# Nanobody design against Gimesia barstar

The target is barstar (barnase inhibitor) from Gimesia.

Target sequence: MNQLIVSVDPSRMENPDLDMRYDLFDFLDELFPDMLQDGGYDYAGTQPLLLIFIEISKESPRLQLDSLLEAIQSYQRFGADFKNAIQVFIDSVDSDPVNSYPDS

Starting nanobody, numbered sequentially like the target: EVQLVESGGGLVQPGGSLRLSCAASGFTTRRYVMAWFRQAPGKEREFVAESILASLTRYGASVVGRFTMSRDDSKNTVYLQMNSLRAEDTAVYYCAAAEWSTPPGIFAYWGQGTLVTVSS

Folding the sequences together gives this model.
Amino acid sequence: MNQLIVSVDPSRMENPDLDMRYDLFDFLDELFPDMLQDGGYDYAGTQPLLLIFIEISKESPRLQLDSLLEAIQSYQRFGADFKNAIQVFIDSVDSDPVNSYPDS
Amino acid sequence: EVQLVESGGGLVQPGGSLRLSCAASGFTTRRYVMAWFRQAPGKEREFVAESILASLTRYGASVVGRFTMSRDDSKNTVYLQMNSLRAEDTAVYYCAAAEWSTPPGIFAYWGQGTLVTVSS
């Protein structure tokens, strides 16, 4: 099963509000109904990052990665600096997670 | 039983390279922060690198640009490629592991270390 991992570095945000752990999924779910599931969250690292897991519950030719990435970048409920504080990874069972935002 | 076993340390000239390995057993590394630390004689332990995901790695300021950490979760092994080595890199290098959700900065598992000596 594929999922997205959204890592958030709160130190790169002026006013981090960790309710984004819950609100990001709700935002995406409204845009992509019946395609996603809430995978929860975790913290990791020595200066911790927040990891948000967005599971893809229905593979569809019309659910494109670029549309998901664009939607995540447009998420501004907790400030416009959100997109500068995140990395997005595609995680599949049989491979290492692939960094898909920001693209270097 | 959880074990972390480092290897690859040795004596190297300034400007040289070494590759360290850390073999993990007793757990799978996929959902662990894997890290390298080092300690020179008479100094405090210093953070070197951590890998949160196979493609999400962060480095200490003293080694960024010279050291590269990687991991192969299929082999339960992490690596530290050390290039452009200098005398100040002389230290015992330790592999450490913390499960995700572990409080920040706390590593439950540590290897016994491998010595790296950089001298002319």

All structures and binding outcomes here are computed predictions, not measurements.

## Arg30→Lys and Leu56→Tyr

The binder's Arg30, in CDR1, forms a salt bridge with target Asp91 and a hydrogen bond to the Ser92 backbone. Its Leu56, in CDR2, rests against target Leu49 and Phe89. Would replacing both make a stronger or a weaker candidate?

Weaker, the prediction suggests, and no reliable binding arrangement emerges. Lysine offers fewer hydrogen bonds and tyrosine may crowd leucine's space, so either could be responsible.

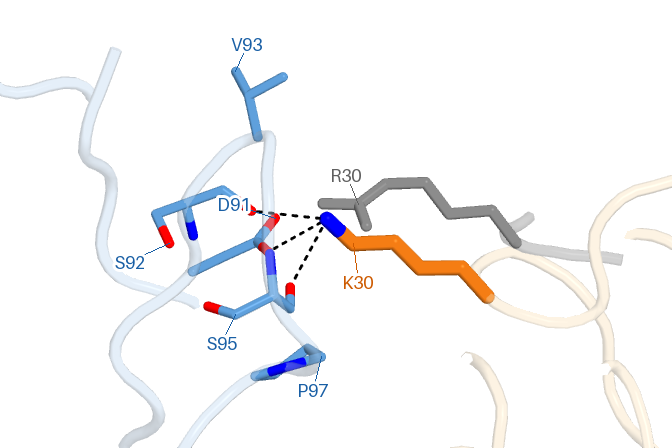
Arg30→Lys near target Asp91 and Ser92, with the old side chain gray, the new one orange and target residues blue. The close-ups each come from a single predicted structure, whose polar contacts are dashed; the text counts only contacts that most of the models share.

## Ser55→His and Phe107→Asp

The binder's Ser55 hydrogen-bonds to the backbone of target Pro97, while Phe107, in CDR3, leans on target Thr46. Would this candidate improve on the starting design?

No, it is a lateral change in the prediction, and is not kept. His55 only grazes target Phe89 and Pro97, and Asp107 finds no lasting partner. Binder Pro104 shifts from target Pro48 to Gly45 and Thr46, perhaps compensating.

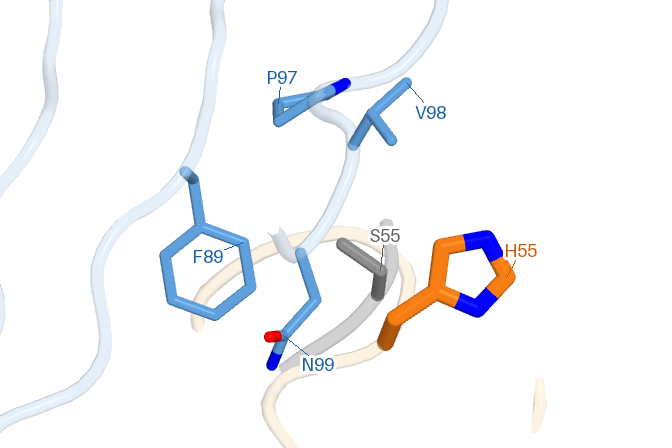
Ser55→His beside target Phe89 and Pro97.

## Pro104→Glu and Gly105→Asp

In CDR3, Pro104 lies against target Pro48, and Gly105 brushes target Gly45 and Thr46. Does a candidate with acids at both positions outperform the starting design?

No, they are predicted to perform alike, so the start stays. Neither acid holds a contact, and both probably face water, where charge costs little.

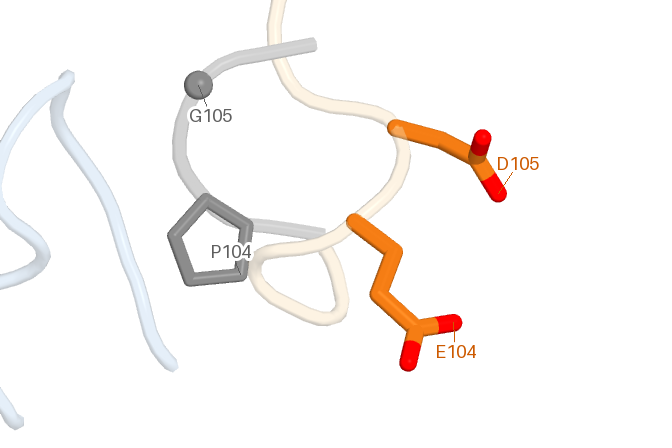
Pro104→Glu and Gly105→Asp, with the old binder laid onto the new pose and no target residue close enough to draw.

## Leu56→Trp and Phe107→Tyr

The binder's Leu56 contacts Leu49 and Phe89 on the target's strands, and Phe107 contacts Thr46 in a target loop. Would enlarging both give a stronger or a weaker candidate?

Much weaker, by prediction, with no dependable placement on the target. Since position 107 has already accepted aspartate, the bulky tryptophan is the likelier culprit, though this pair cannot prove it.

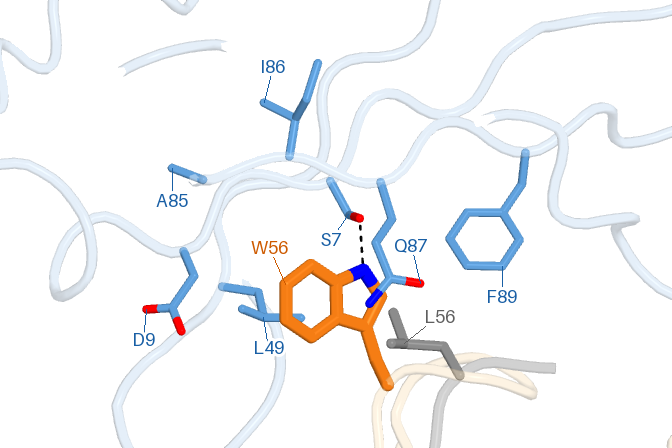
Leu56→Trp near target Leu49, Gln87 and Phe89.

## Leu56→Lys

Here the binder's Leu56, with its contacts to target Leu49 and Phe89, changes alone. Would lysine improve on the best design so far?

No, it is a predicted setback, and the complex becomes uncertain. Burying a charge against hydrocarbon is costly. Together with the aromatic replacements, this suggests the site needs a nonpolar side chain of about leucine's size.

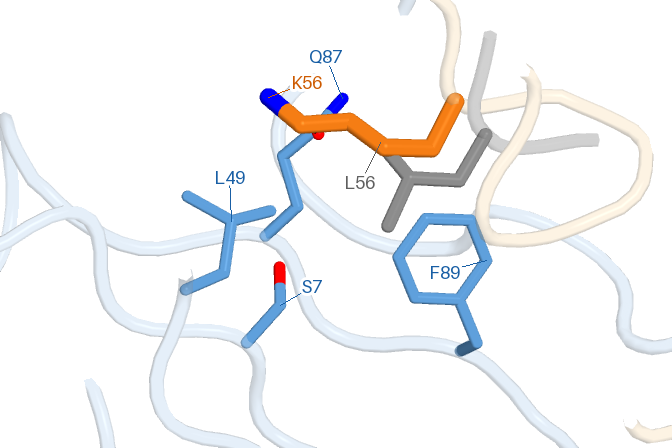
Leu56→Lys near target Leu49 and Phe89.

## Leu53→Phe and Trp100→Tyr

The binder's Leu53, in CDR2, touches target Phe89. Trp100, in CDR3, covers the target's Ala44, Leu51 and Phe53. Does this candidate outperform the starting design?

Yes, it is predicted to, and it becomes the best design so far. The binder's new Phe53 spans target Ile5, Phe89 and Pro97, while Tyr100 sits against Asp42 and Ala44. Binder Ser55 gains Phe89, although Arg30 loses its Ser92 bond and Ile52 leaves Gly45 and Leu49. Broader nonpolar coverage at position 53 is a plausible reason, but this pair does not separate the replacements.

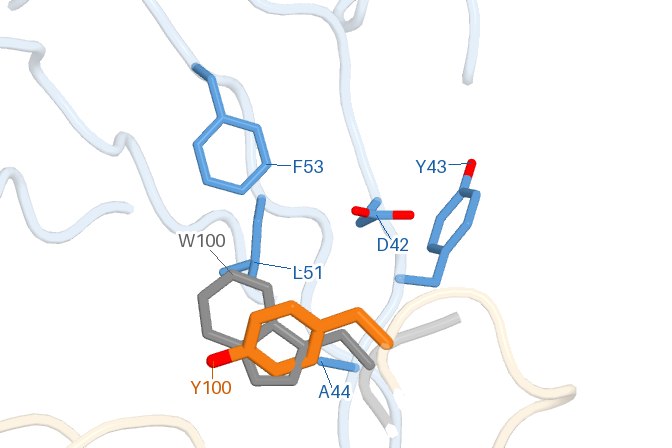
Trp100→Tyr among target Asp42, Ala44, Leu51 and Phe53.

## Ser55→Ile and Pro104→Tyr

The binder's Ser55 now touches target Phe89 as well as bonding to the Pro97 backbone, and Pro104 meets target Pro48. Would these larger residues make a stronger or a weaker candidate?

Far weaker, the prediction indicates, with no convincing fit. Branched isoleucine may strain CDR2, or tyrosine may disturb CDR3. The lost hydrogen bond alone is an unlikely explanation, because the His55 candidate managed without it.

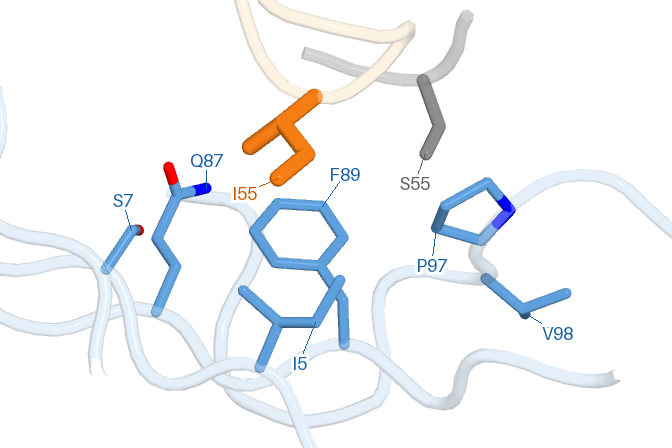
Ser55→Ile near target Phe89, Pro97 and Val98.

## Pro104→Glu

This time only the binder's Pro104, which rests on target Pro48, is replaced. Would glutamate improve on the best design so far?

No, the computed result is a sideways step, and proline stays. Glu104 just skims target Gly45 and Thr46. As in the earlier acidic pair, the Pro48 contact seems dispensable.

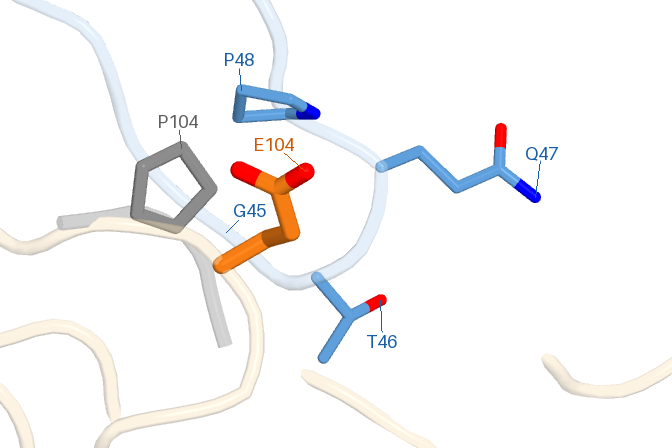
Pro104→Glu beside the target loop from Gly45 to Pro48.

## Ile52→Asp

The binder's Ile52, in CDR2, sits against target Ala44. Does an aspartate candidate outperform the best design so far?

No, it is predicted to underperform badly, and cannot be placed with confidence. Alanine's methyl group offers a carboxylate nothing in return for shedding its water, which probably makes this a poor place for charge.

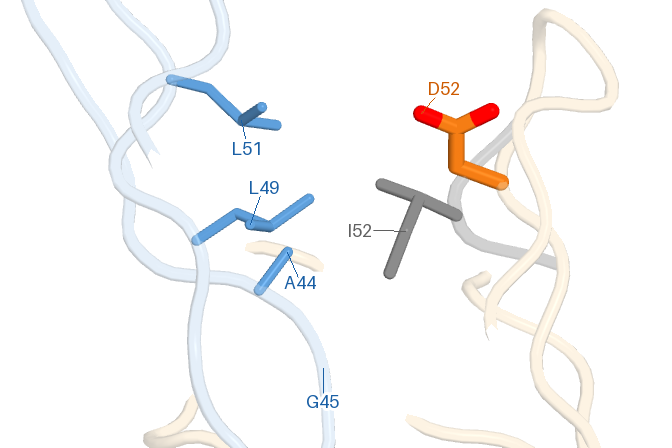
Ile52→Asp near target Ala44, Leu49 and Leu51, with the variant laid onto the earlier design's pose.

## Arg58→Gln and Tyr100→Phe

The binder's Arg58, in CDR2, hydrogen-bonds to the backbone of target Gln47 and lies along Leu49. Tyr100 touches target Asp42 and Ala44. Would this candidate be stronger or weaker?

Weaker, according to the prediction. Gln58 keeps only Leu49 and Phe100 only Ala44, although binder Ile52 regains Leu49. The shorter reach at 58, the missing hydroxyl at 100, or both may account for the decline.

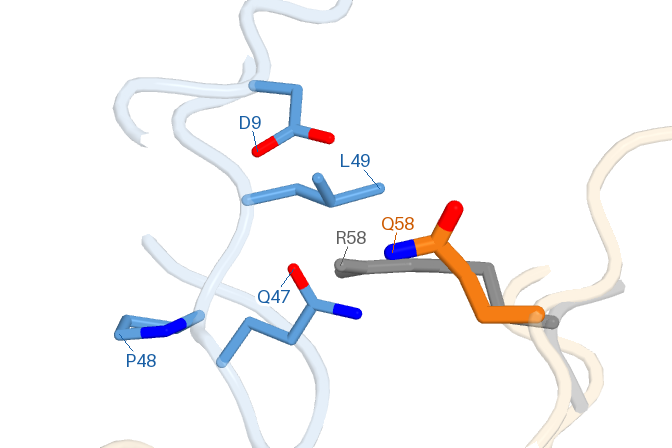
Arg58→Gln near target Gln47 and Leu49.

## Ile52→Met and Ser55→Leu

Both positions are in CDR2, where Ile52 meets target Ala44 and Ser55 meets target Phe89 and Pro97. Would this candidate improve on the best design so far?

No, it is a large predicted setback, leaving no trustworthy complex. Both new residues are nonpolar, so shape may matter as much as oiliness here, though which one misfits is unresolved.

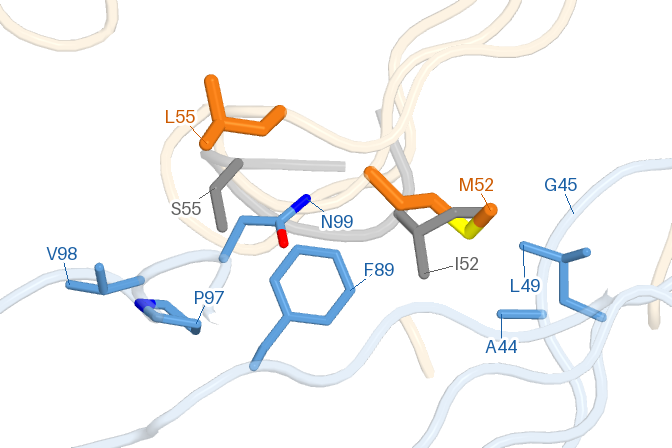
Ile52→Met and Ser55→Leu near target Ala44, Leu49, Phe89 and Pro97.

## Ser55→Lys and Leu56→Pro

The binder's Ser55 bonds to the target's Pro97 backbone, Leu56 touches target Leu49, and both contact Phe89. Does replacing these neighbours outperform the best design so far?

No, the candidate is expected to underperform by a wide margin, and its position on the target is unclear. Proline restricts the backbone and lacks leucine's reach, while lysine brings charge near a nonpolar surface. Either could unsettle CDR2.

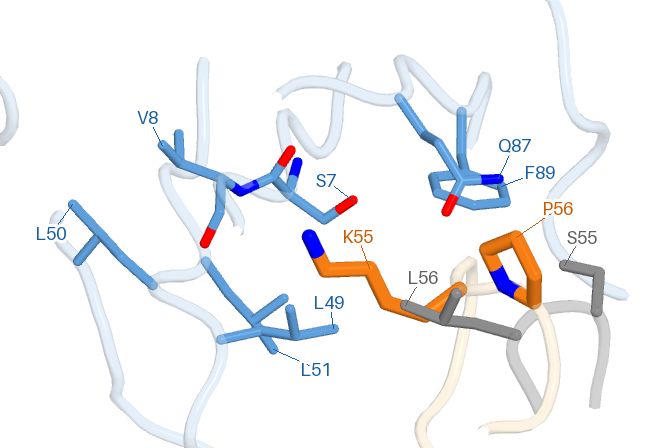
Ser55→Lys and Leu56→Pro near target Leu49, Gln87 and Phe89, with the variant laid onto the earlier design's pose.

## Phe53→Val

The binder's Phe53 lies across target Ile5, Phe89 and Pro97. Would valine make a stronger or a weaker candidate?

Weaker, as modelled. Val53 keeps Phe89 and Pro97 but loses Ile5. Added contacts from binder Val33 and Ile52 to target Gly45, and from Ile52 to Leu49, do not make up the difference. Valine is probably too short to cover the patch.

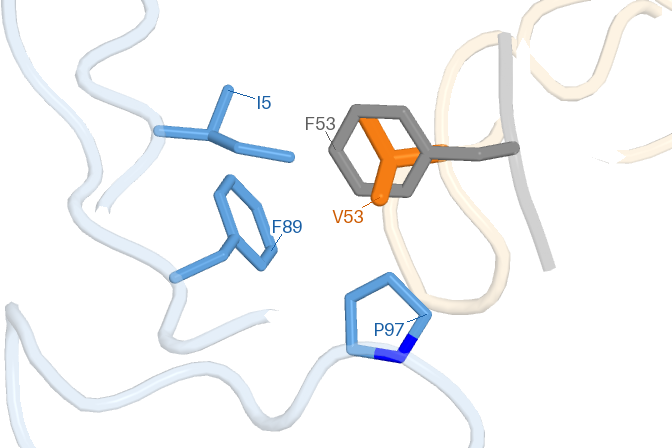
Phe53→Val beside target Ile5, Phe89 and Pro97.

## Pro103→Glu

The binder's Pro103, in CDR3, has no persistent contact with the target. Would glutamate improve on the best design so far?

Yes, it is a predicted improvement, and is carried forward. Glu103 itself only brushes target Tyr43. However, neighbouring Thr102 now rests on target Tyr41 and makes a backbone hydrogen bond to Asp42, while binder Val33 picks up Gly45. Removing proline's constraint may let CDR3 settle along this target strand.

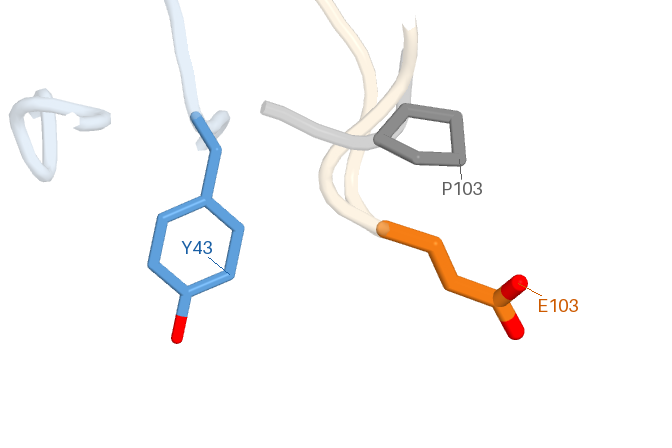
Pro103→Glu near target Tyr43, with the old binder laid onto the new pose.

## Thr29→Ser and Thr102→Arg

The binder's Thr29, in CDR1, has no regular target partner, whereas Thr102 engages target Tyr41 and Asp42. Does this candidate outperform the best design so far?

Yes, it outperforms in the prediction, and both replacements are kept. Arg102 lies against Tyr41, hydrogen-bonds to its backbone and forms a salt bridge with Asp42. Binder Arg31 also pairs with Asp42 and touches the target's Phe53, while Arg30 gives up Asp91. Ser29 still makes no steady contact. Positive charge around Asp42 is the likely benefit, although neither replacement is tested alone.

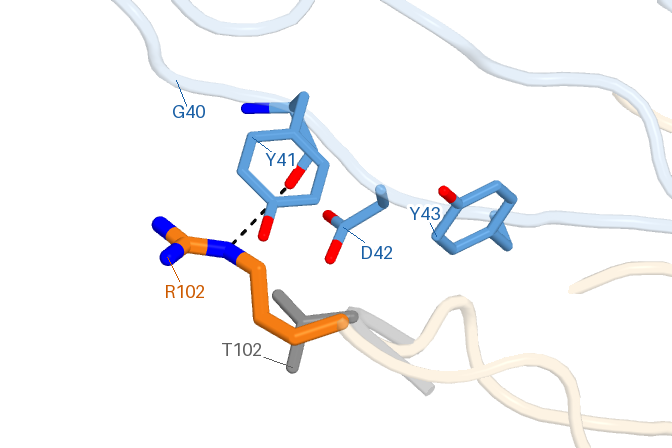
Thr102→Arg beside target Tyr41, Asp42 and Tyr43.

## Phe53→Leu

The binder's Phe53 still covers target Ile5, Phe89 and Pro97. Would restoring the original leucine make a stronger or a weaker candidate?

Weaker, the prediction says, so phenylalanine stays. Leu53 reaches only Phe89. Nearby contacts rearrange, with binder Ile52 trading target Leu51 for Gly45, and Arg30 recovering Asp91. Both leucine and valine miss Ile5, which supports the idea that the larger ring contributes in its own right.

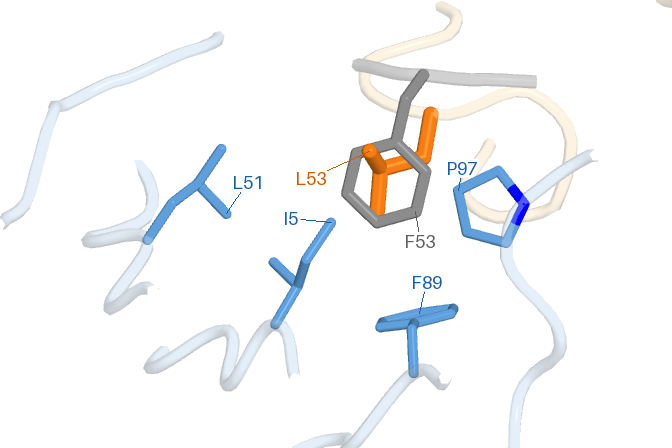
Phe53→Leu near target Ile5, Phe89 and Pro97.

## Arg58→Asn and Tyr100→Leu

The binder's Arg58 hydrogen-bonds to target Gln47 and lies against it and Leu49. Tyr100 now touches the target's Asp42, Ala44, Leu51 and Phe53. Would this candidate improve on the best design so far?

No, it is a computed setback. Asn58 hardly reaches Leu49, and Leu100 loses the target's Phe53. Binder Arg31 leaves Asp42 and Phe53 for Asp91, and Ile52 loses Leu51. Shorter side chains seem to span this surface less well, but the blame cannot be divided.

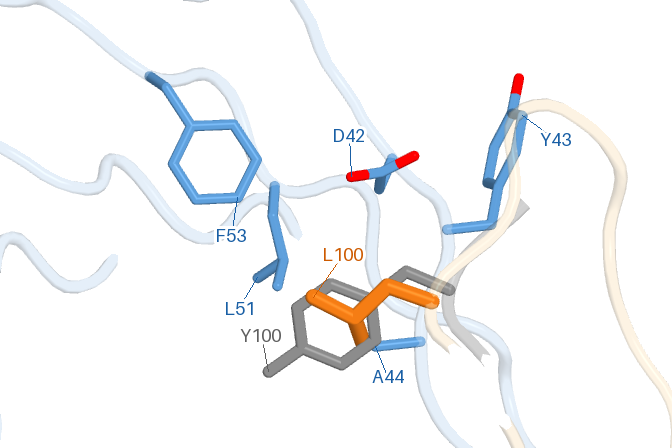
Tyr100→Leu among target Asp42, Ala44, Leu51 and Phe53.

## What does this target want from a binder?

The best design overall carries Thr29→Ser, Leu53→Phe, Trp100→Tyr, Thr102→Arg and Pro103→Glu. It is predicted to bind far better than the start, with a confidently modelled interface.

Final sequence: EVQLVESGGGLVQPGGSLRLSCAASGFTSRRYVMAWFRQAPGKEREFVAESIFASLTRYGASVVGRFTMSRDDSKNTVYLQMNSLRAEDTAVYYCAAAEYSREPGIFAYWGQGTLVTVSS

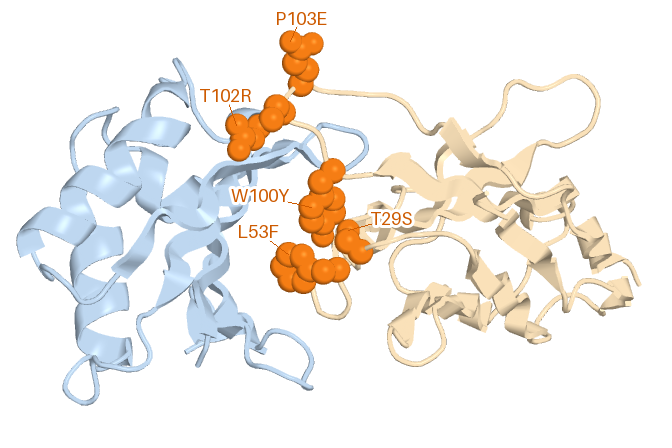
The final complex, with the target pale blue, the binder pale orange and side chains that differ from the start as orange spheres.

The predictions favor well-fitted nonpolar side chains in the binder's CDR2: phenylalanine at 53 over target Ile5, Phe89 and Pro97, isoleucine at 52 against Ala44 and Leu51, and leucine at 56 against Leu49 and Phe89.

Around target Asp42, they favor arginine at binder positions 102 and 31, with glutamate in place of proline at 103. Tyr100 and Arg58 are best retained, though the evidence comes only from paired replacements. Other contacts persist without being tested: binder Ser101 bonds backbone to backbone with target Tyr43, and Val33, Phe47 and Glu50 hold the stretch from Ala44 to Thr46.

The predictions argue against charge at binder positions 52 and 56 and smaller side chains at 53. Less certainly, they disfavor aromatics or proline at 56 and isoleucine, leucine or lysine at 55. Positions 104, 105 and 107 appear to tolerate acids, without a predicted gain.